Interviewer: The target is a DUF2019 domain-containing protein, with this sequence: MTKRTRYQDAATSELVALFETITTEQCDASWCWQASRYNRLFGQMVAICDELKSRAGDQRLALLPLLQSENVQVRLMAAIQLLALAPDQARSALESVVASGYMPQVADARGMLRALDEGTYVSQ

The starting binder is this nanobody, numbered sequentially along its chain: EVQLVESGGGLVQPGGSLRLSCAASGRTSSIANMAWFRQAPGQEREFVAGISWSFGVTLYADSVRGRFTNSRDNSKNTLYLQMNSLRAEDTAVYYCAANNINYFSYLPLEDEYDYWGQGTLVTVSS

Computed backbone of the complex, before any changes:
Amino acid sequence: MTKRTRYQDAATSELVALFETITTEQCDASWCWQASRYNRLFGQMVAICDELKSRAGDQRLALLPLLQSENVQVRLMAAIQLLALAPDQARSALESVVASGYMPQVADARGMLRALDEGTYVSQ
Amino acid sequence: EVQLVESGGGLVQPGGSLRLSCAASGRTSSIANMAWFRQAPGQEREFVAGISWSFGVTLYADSVRGRFTNSRDNSKNTLYLQMNSLRAEDTAVYYCAANNINYFSYLPLEDEYDYWGQGTLVTVSS
Repeated sequence: MTKRTRYQDAATSELVALFETITTEQCDASWCWQASRYNRLFGQMVAICDELKSRAGDQRLALLPLLQSENVQVRLMAAIQLLALAPDQARSALESVVASGYMPQVADARGMLRALDEGTYVSQ
Repeated sequence: EVQLVESGGGLVQPGGSLRLSCAASGRTSSIANMAWFRQAPGQEREFVAGISWSFGVTLYADSVRGRFTNSRDNSKNTLYLQMNSLRAEDTAVYYCAANNINYFSYLPLEDEYDYWGQGTLVTVSS
């Protein structure tokens, strides 16, 4: 209840800005091997995405501009959230993360692309 | 700090079904991924099925895809493996495993799991 109250009063544009900030911080945490920090930030991102998903029209679509972010973790996380809504654009973004060469983001993007190709991903 | 307890193993005929359970306790809010691995006698432990706890995304080994289904009960912190159309080669000790890092690519990688159950034996014999 507390985390739903935190985000449900925010505008979609505010949630998108928070998503970008949080995933930028995830990138730093991943590169510094800060597992607890990364996981906390991941939970915050999921809560924001759950709220966006619950809004009319599935407002995760507002994450589309983030598929062009200069930050590799922002692109990765936005692409995963957009797989069901904009699959071609999301796949292209995952391929761009693979091309970036940044580990661990490359490994996650490759794993997602493999799951899509093999039919083992079940989108939410 | 996380404890995993498997149950549901047993003896079953080829073509039969079993449902394995893995109950998680302790600091379960830290769990990011959970998976089933299995080890037959004289074989290396192999990945069976995994789930990203936050996304509910499931990955299956090719040998079980279409026959096994992963699912979770959020209210009980329990991972299930529904095993259908069982074959003799499915005979193994099945282990539940968990880790605390939300990297999707870690789902099938046994070395990235910090918490393991004791295992439950599944025997498929005619």

Designer: All structures and binding outcomes here are computed predictions, not measurements.

Interviewer: Briefly, what does L59V, in the binder's CDR2 loop, do to binding?

Designer: It is predicted to impair it. Binder Leu59 rests against target Thr120, and with valine the nanobody has no reliable placement. Valine is shorter and may not reach as well. The starting design stays.

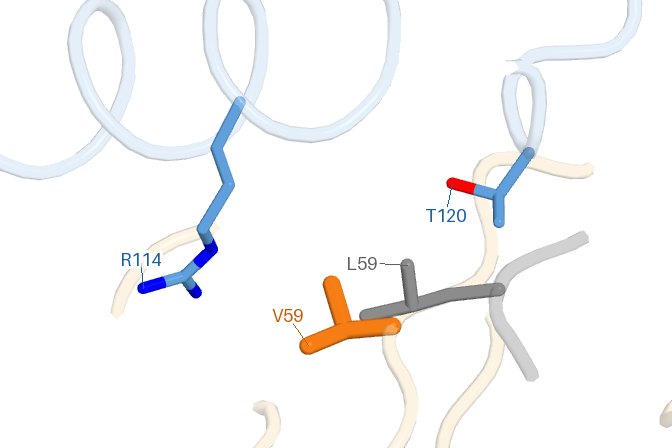
L59V beside target Arg114 and Thr120, with the old side chain gray, the new one orange and target residues blue. Only one of the repeated predictions is pictured each time, with dashes for its possible hydrogen bonds; only those that persist from model to model count as bonds in the text.

Interviewer: True or false: a variant with L59Y, N100Y and Y103F binds about as well as the starting design.

Designer: False; it is predicted to bind worse and is dropped. Besides Leu59, this changes the binder's CDR3 loop at Asn100, whose backbone hydrogen-bonds to target Asn39, and Tyr103, which lies against target Ser30, Tyr38 and Pro104. The variant's position is uncertain, and no single substitution can be blamed.

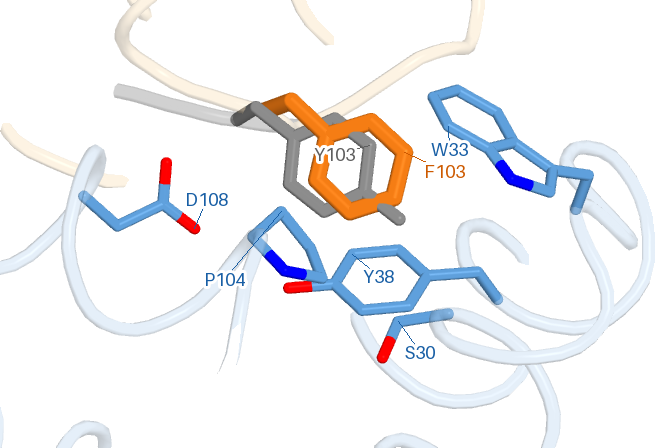
Y103F with target Ser30, Trp33, Tyr38, Pro104 and Asp108.

Interviewer: How does Y103S stack up against the starting design?

Designer: Behind it in predicted binding, with no dependable docking. Serine keeps a hydroxyl but gives up the ring, which probably supplies the broad surface that meets target Tyr38 and Pro104.

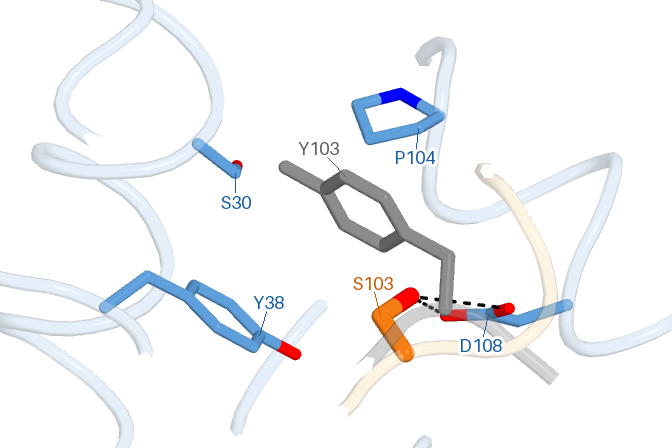
Y103S with target Ser30, Tyr38, Pro104 and Asp108.

Interviewer: Could T58F, in CDR2, boost binding?

Designer: Yes, the prediction is that it does. Binder Thr58 only grazes target Thr120 and Tyr121, whereas phenylalanine settles against Val122 in the same target loop. A larger nonpolar side chain plausibly covers that valine better. Binder Phe104 also gains contact with target Gly111. T58F is carried forward.

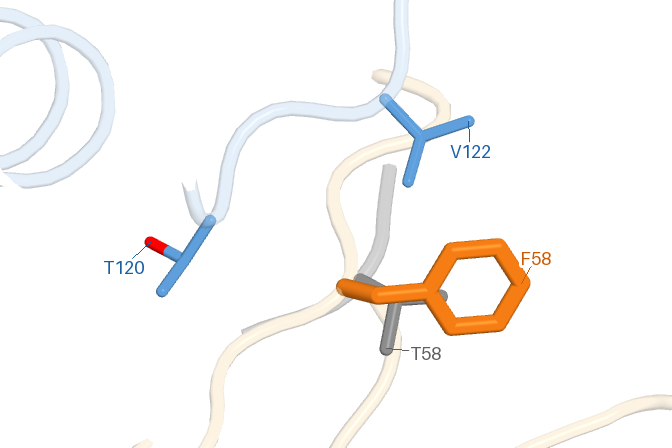
T58F with target Thr120 and Val122.

Interviewer: Is adding Y103T going to make binding worse?

Designer: Yes, far worse than the best design so far, by prediction. The variant finds no convincing fit. Threonine is short and branched, and presumably cannot span target Ser30, Tyr38 and Pro104 as the tyrosine does.

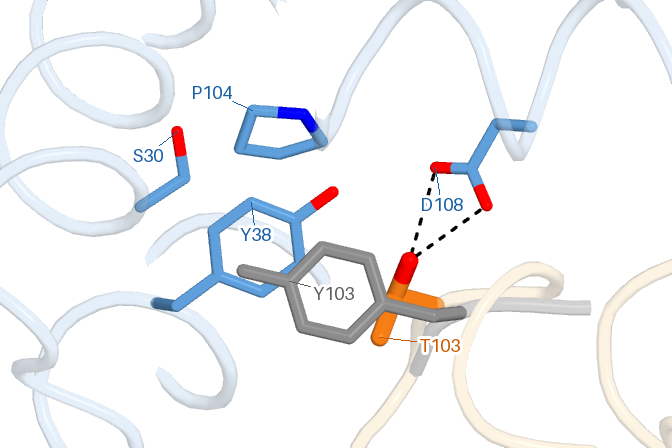
Y103T with target Ser30, Tyr38, Pro104 and Asp108.

Interviewer: How does the Y103I substitution alter the interaction?

Designer: The modelled interaction is diminished. Isoleucine still meets target Tyr38 and Pro104 but loses Ser30. Nearby, binder Phe104 loses its packing with target Met112, and binder Ser105 with target Asp108. Hydrophobicity alone seems insufficient without the ring's reach and shape, so the tyrosine stays.

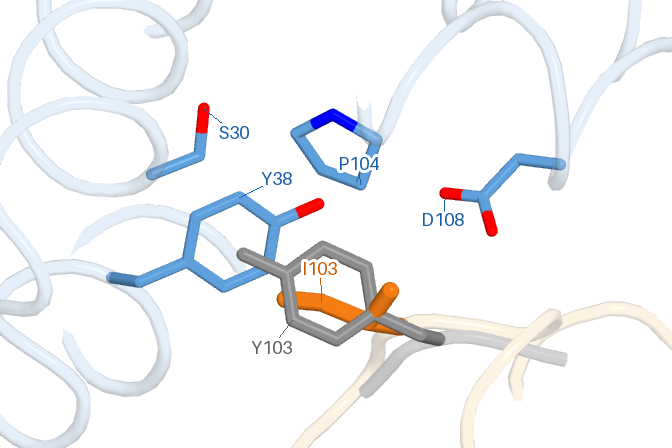
Y103I with target Ser30, Tyr38, Pro104 and Asp108.

Interviewer: Briefly, what do F55V, F58L and Y103W together do to binding?

Designer: They greatly impair it in the prediction, leaving no trustworthy arrangement. In CDR2, binder Phe55 lies against target Phe42, Met77 and Ile80, and binder Phe58 against target Val122. This round removes both rings and enlarges the one at 103. Lost packing or crowding could be responsible, but the effects cannot be separated.

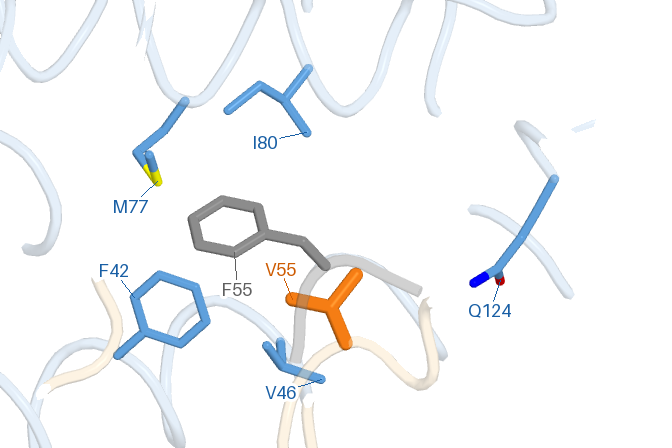
F55V with target Phe42, Val46, Met77, Ile80 and Gln124.

Interviewer: True or false: with F104L, in CDR3, binding about equals that of the best design so far.

Designer: False; it is computed to be better. Leucine keeps the phenylalanine's contacts with target Gly111 and Met112, and adds packing and a backbone hydrogen bond to target Asp108. The smaller side chain may let the loop sit more snugly on that helix.

CDR2 contacts shift too: binder Phe55 trades target Phe42 for Asp108, and binder Val57 trades target Tyr121 for Ala115. Binder Asp62 no longer sits near the like-charged target Glu118, though that also happens with Y103I, which fares worse. F104L is kept.

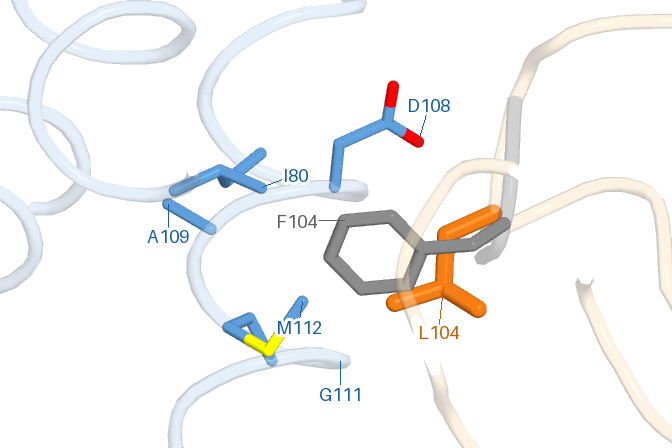
F104L with target Ile80, Asp108, Ala109, Gly111 and Met112.

Interviewer: How does L104G stack up against that design?

Designer: Far behind it in predicted binding, with no settled placement. Glycine leaves no side chain to cover target Asp108, Gly111 and Met112, and it may also make the loop floppier. Leucine stays.

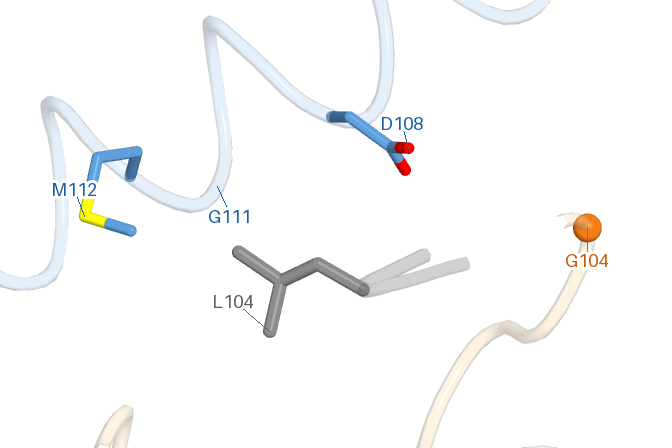
L104G laid onto the earlier design's pose, with target Asp108, Gly111 and Met112.

Interviewer: Could G56Y, in CDR2, strengthen binding?

Designer: Yes, it is expected to. Binder Gly56 makes a backbone-to-backbone hydrogen bond with target Val122. Tyrosine preserves it, adds packing against target Ile80, Tyr121 and Gln124, and hydrogen-bonds to target Gln81. It seems to fill space that glycine leaves empty. Binder Val57 regains target Tyr121, while binder Asn102 loses a backbone hydrogen bond to target Asn39. G56Y joins T58F and F104L.

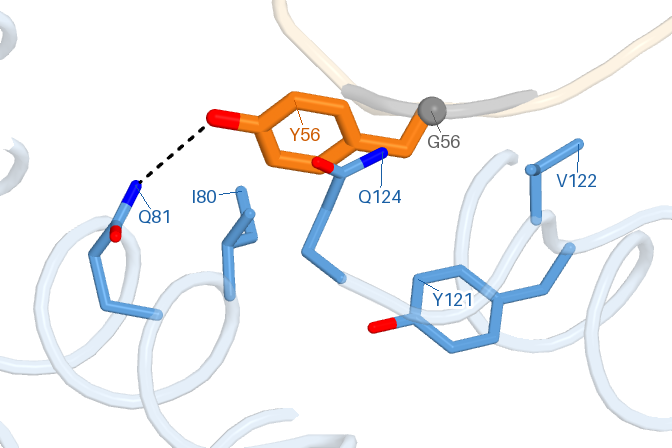
G56Y with target Ile80, Gln81, Tyr121, Val122 and Gln124.

Interviewer: Is the Y103E variant going to bind worse?

Designer: Yes, it is predicted to be far worse, and its position on the target is unresolved. Binder Tyr103 now touches target Asp108 as well as Ser30, Tyr38 and Pro104. Glutamate removes the ring and would put a negative charge near that aspartate, both likely penalties.

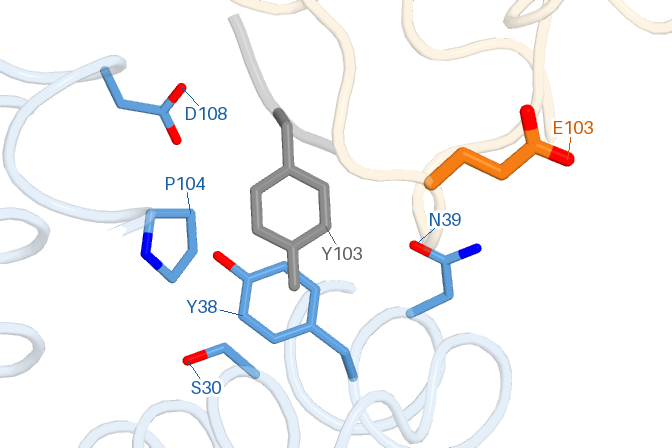
Y103E laid onto the earlier design's pose, with target Ser30, Tyr38, Asn39, Pro104 and Asp108.

Interviewer: How do F55W, N102G and Y103M together alter the interaction?

Designer: The computed interaction is sharply diminished, with no reliable complex. In the best design so far, binder Phe55 nestles among target Met77, Ile80, Asp108 and Met112, where tryptophan may be too bulky. Binder Asn102 touches target Tyr38 and Phe42 and hydrogen-bonds to Asn39, using a side chain that glycine lacks. Methionine removes the ring at 103. Any of these could contribute, and none is kept.

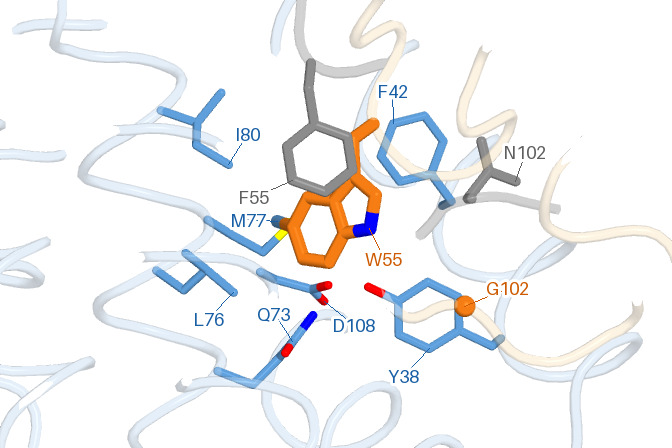
F55W and N102G with target residues including Tyr38, Phe42, Met77, Ile80 and Asp108.

Interviewer: Briefly, what about Y103F, P108I and E110V, all in CDR3?

Designer: They improve predicted binding, and all are carried forward. Binder Phe103 keeps the tyrosine's contacts with target Ser30, Tyr38, Pro104 and Asp108, so the hydroxyl looks dispensable. Binder positions 108 and 110 make no lasting target contact before or after.

Elsewhere, binder Leu59 gains target Ala115. In the binder's framework, Tyr60 gains a backbone hydrogen bond to target Arg114, and Arg65 comes against target Glu118. Binder Tyr56 loses its bond to target Gln81. The contacts do not reveal which substitution helps, and Y103F also appears in an earlier losing combination.

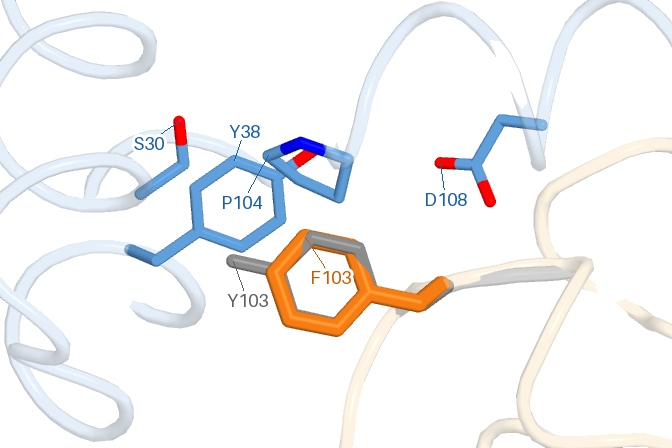
Y103F with target Ser30, Tyr38, Pro104 and Asp108.

Interviewer: True or false: the N102L variant, changed in CDR3, and the best design so far bind about equally.

Designer: False; the variant is modelled to bind far worse. Binder Asn102 touches target Phe42 and, in this design, hydrogen-bonds to target Asn39 through both backbone and side chain. Leucine lies against target Tyr38, Asn39 and Phe42 but makes neither bond. Binder Ile101 also loses target Ala35, and binder Phe103 loses target Asp108. Nonpolar contact apparently cannot replace the polar pairing, which may hold the loop in place.

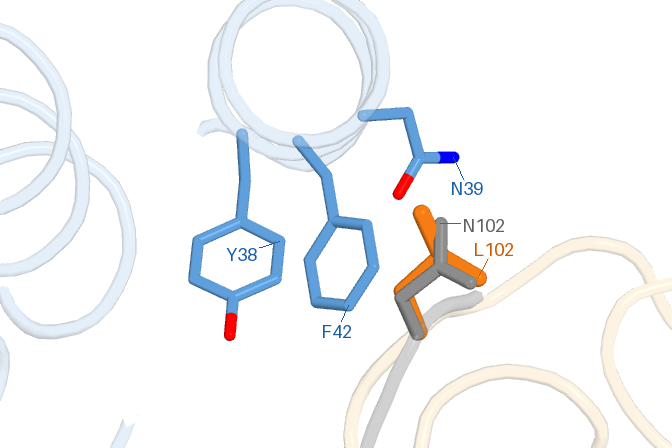
N102L with target Tyr38, Asn39 and Phe42.

Interviewer: How does E112K, also in CDR3, stack up?

Designer: Roughly level in predicted binding. Neither glutamate nor lysine at binder position 112 steadily engages the target, which probably explains why reversing the charge matters little. Glutamate stays.

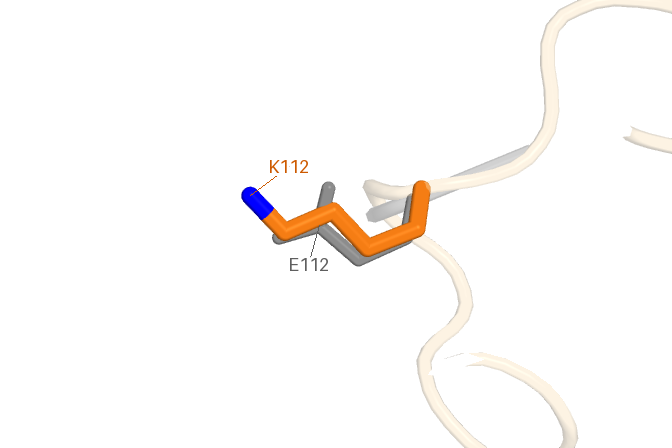
E112K, with no target residue close enough to be drawn.

Interviewer: Could F55Y, N100W and L104G together boost binding?

Designer: No, they are expected to reduce it greatly, and no clear docking emerges. They add a hydroxyl beside target Met77, Ile80 and Met112, put a bulky ring where binder Asn100 meets target Asn39, and strip away the leucine's packing. L104G alone is already very damaging in an earlier design, so this says little about the other two.

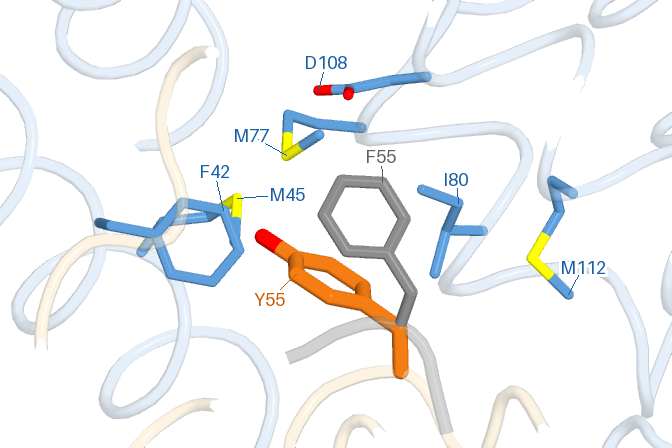
F55Y laid onto the earlier design's pose, with target Phe42, Met45, Met77, Ile80, Asp108 and Met112.

Interviewer: Which design is best overall?

Designer: The one carrying G56Y, T58F, Y103F, F104L, P108I and E110V. It is predicted to bind far better than the start, with a confidently modelled interface.

Its sequence is: EVQLVESGGGLVQPGGSLRLSCAASGRTSSIANMAWFRQAPGQEREFVAGISWSFYVFLYADSVRGRFTNSRDNSKNTLYLQMNSLRAEDTAVYYCAANNINFLSYLILVDEYDYWGQGTLVTVSS

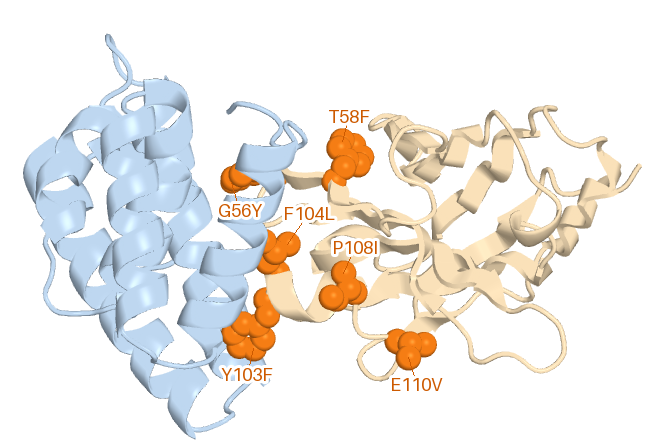
The whole final complex, with the target pale blue, the binder pale orange and side chains that differ from the start as orange spheres.

Interviewer: What does this target want from a binder?

Designer: In CDR3, the predictions favor asparagine at 102 to hydrogen-bond with target Asn39, phenylalanine or tyrosine at 103 against target Ser30, Tyr38 and Pro104, and leucine at 104 against target Asp108, Gly111 and Met112.

In CDR2 they favor aromatic side chains: Tyr56 and Phe58 along the target loop from Thr120 to Gln124, supported by backbone hydrogen bonds. Binder Phe55 covers target Met77 and Ile80, though it is never changed alone, and leucine does better than valine at 59. In the final model, framework Asp62 and Arg65 form salt bridges with target Arg114 and Glu118 respectively, but their contribution is untested.

The predictions argue against serine, threonine, isoleucine or glutamate at binder position 103, glycine at 104, and trading the hydrogen bonds at 102 for leucine's nonpolar bulk.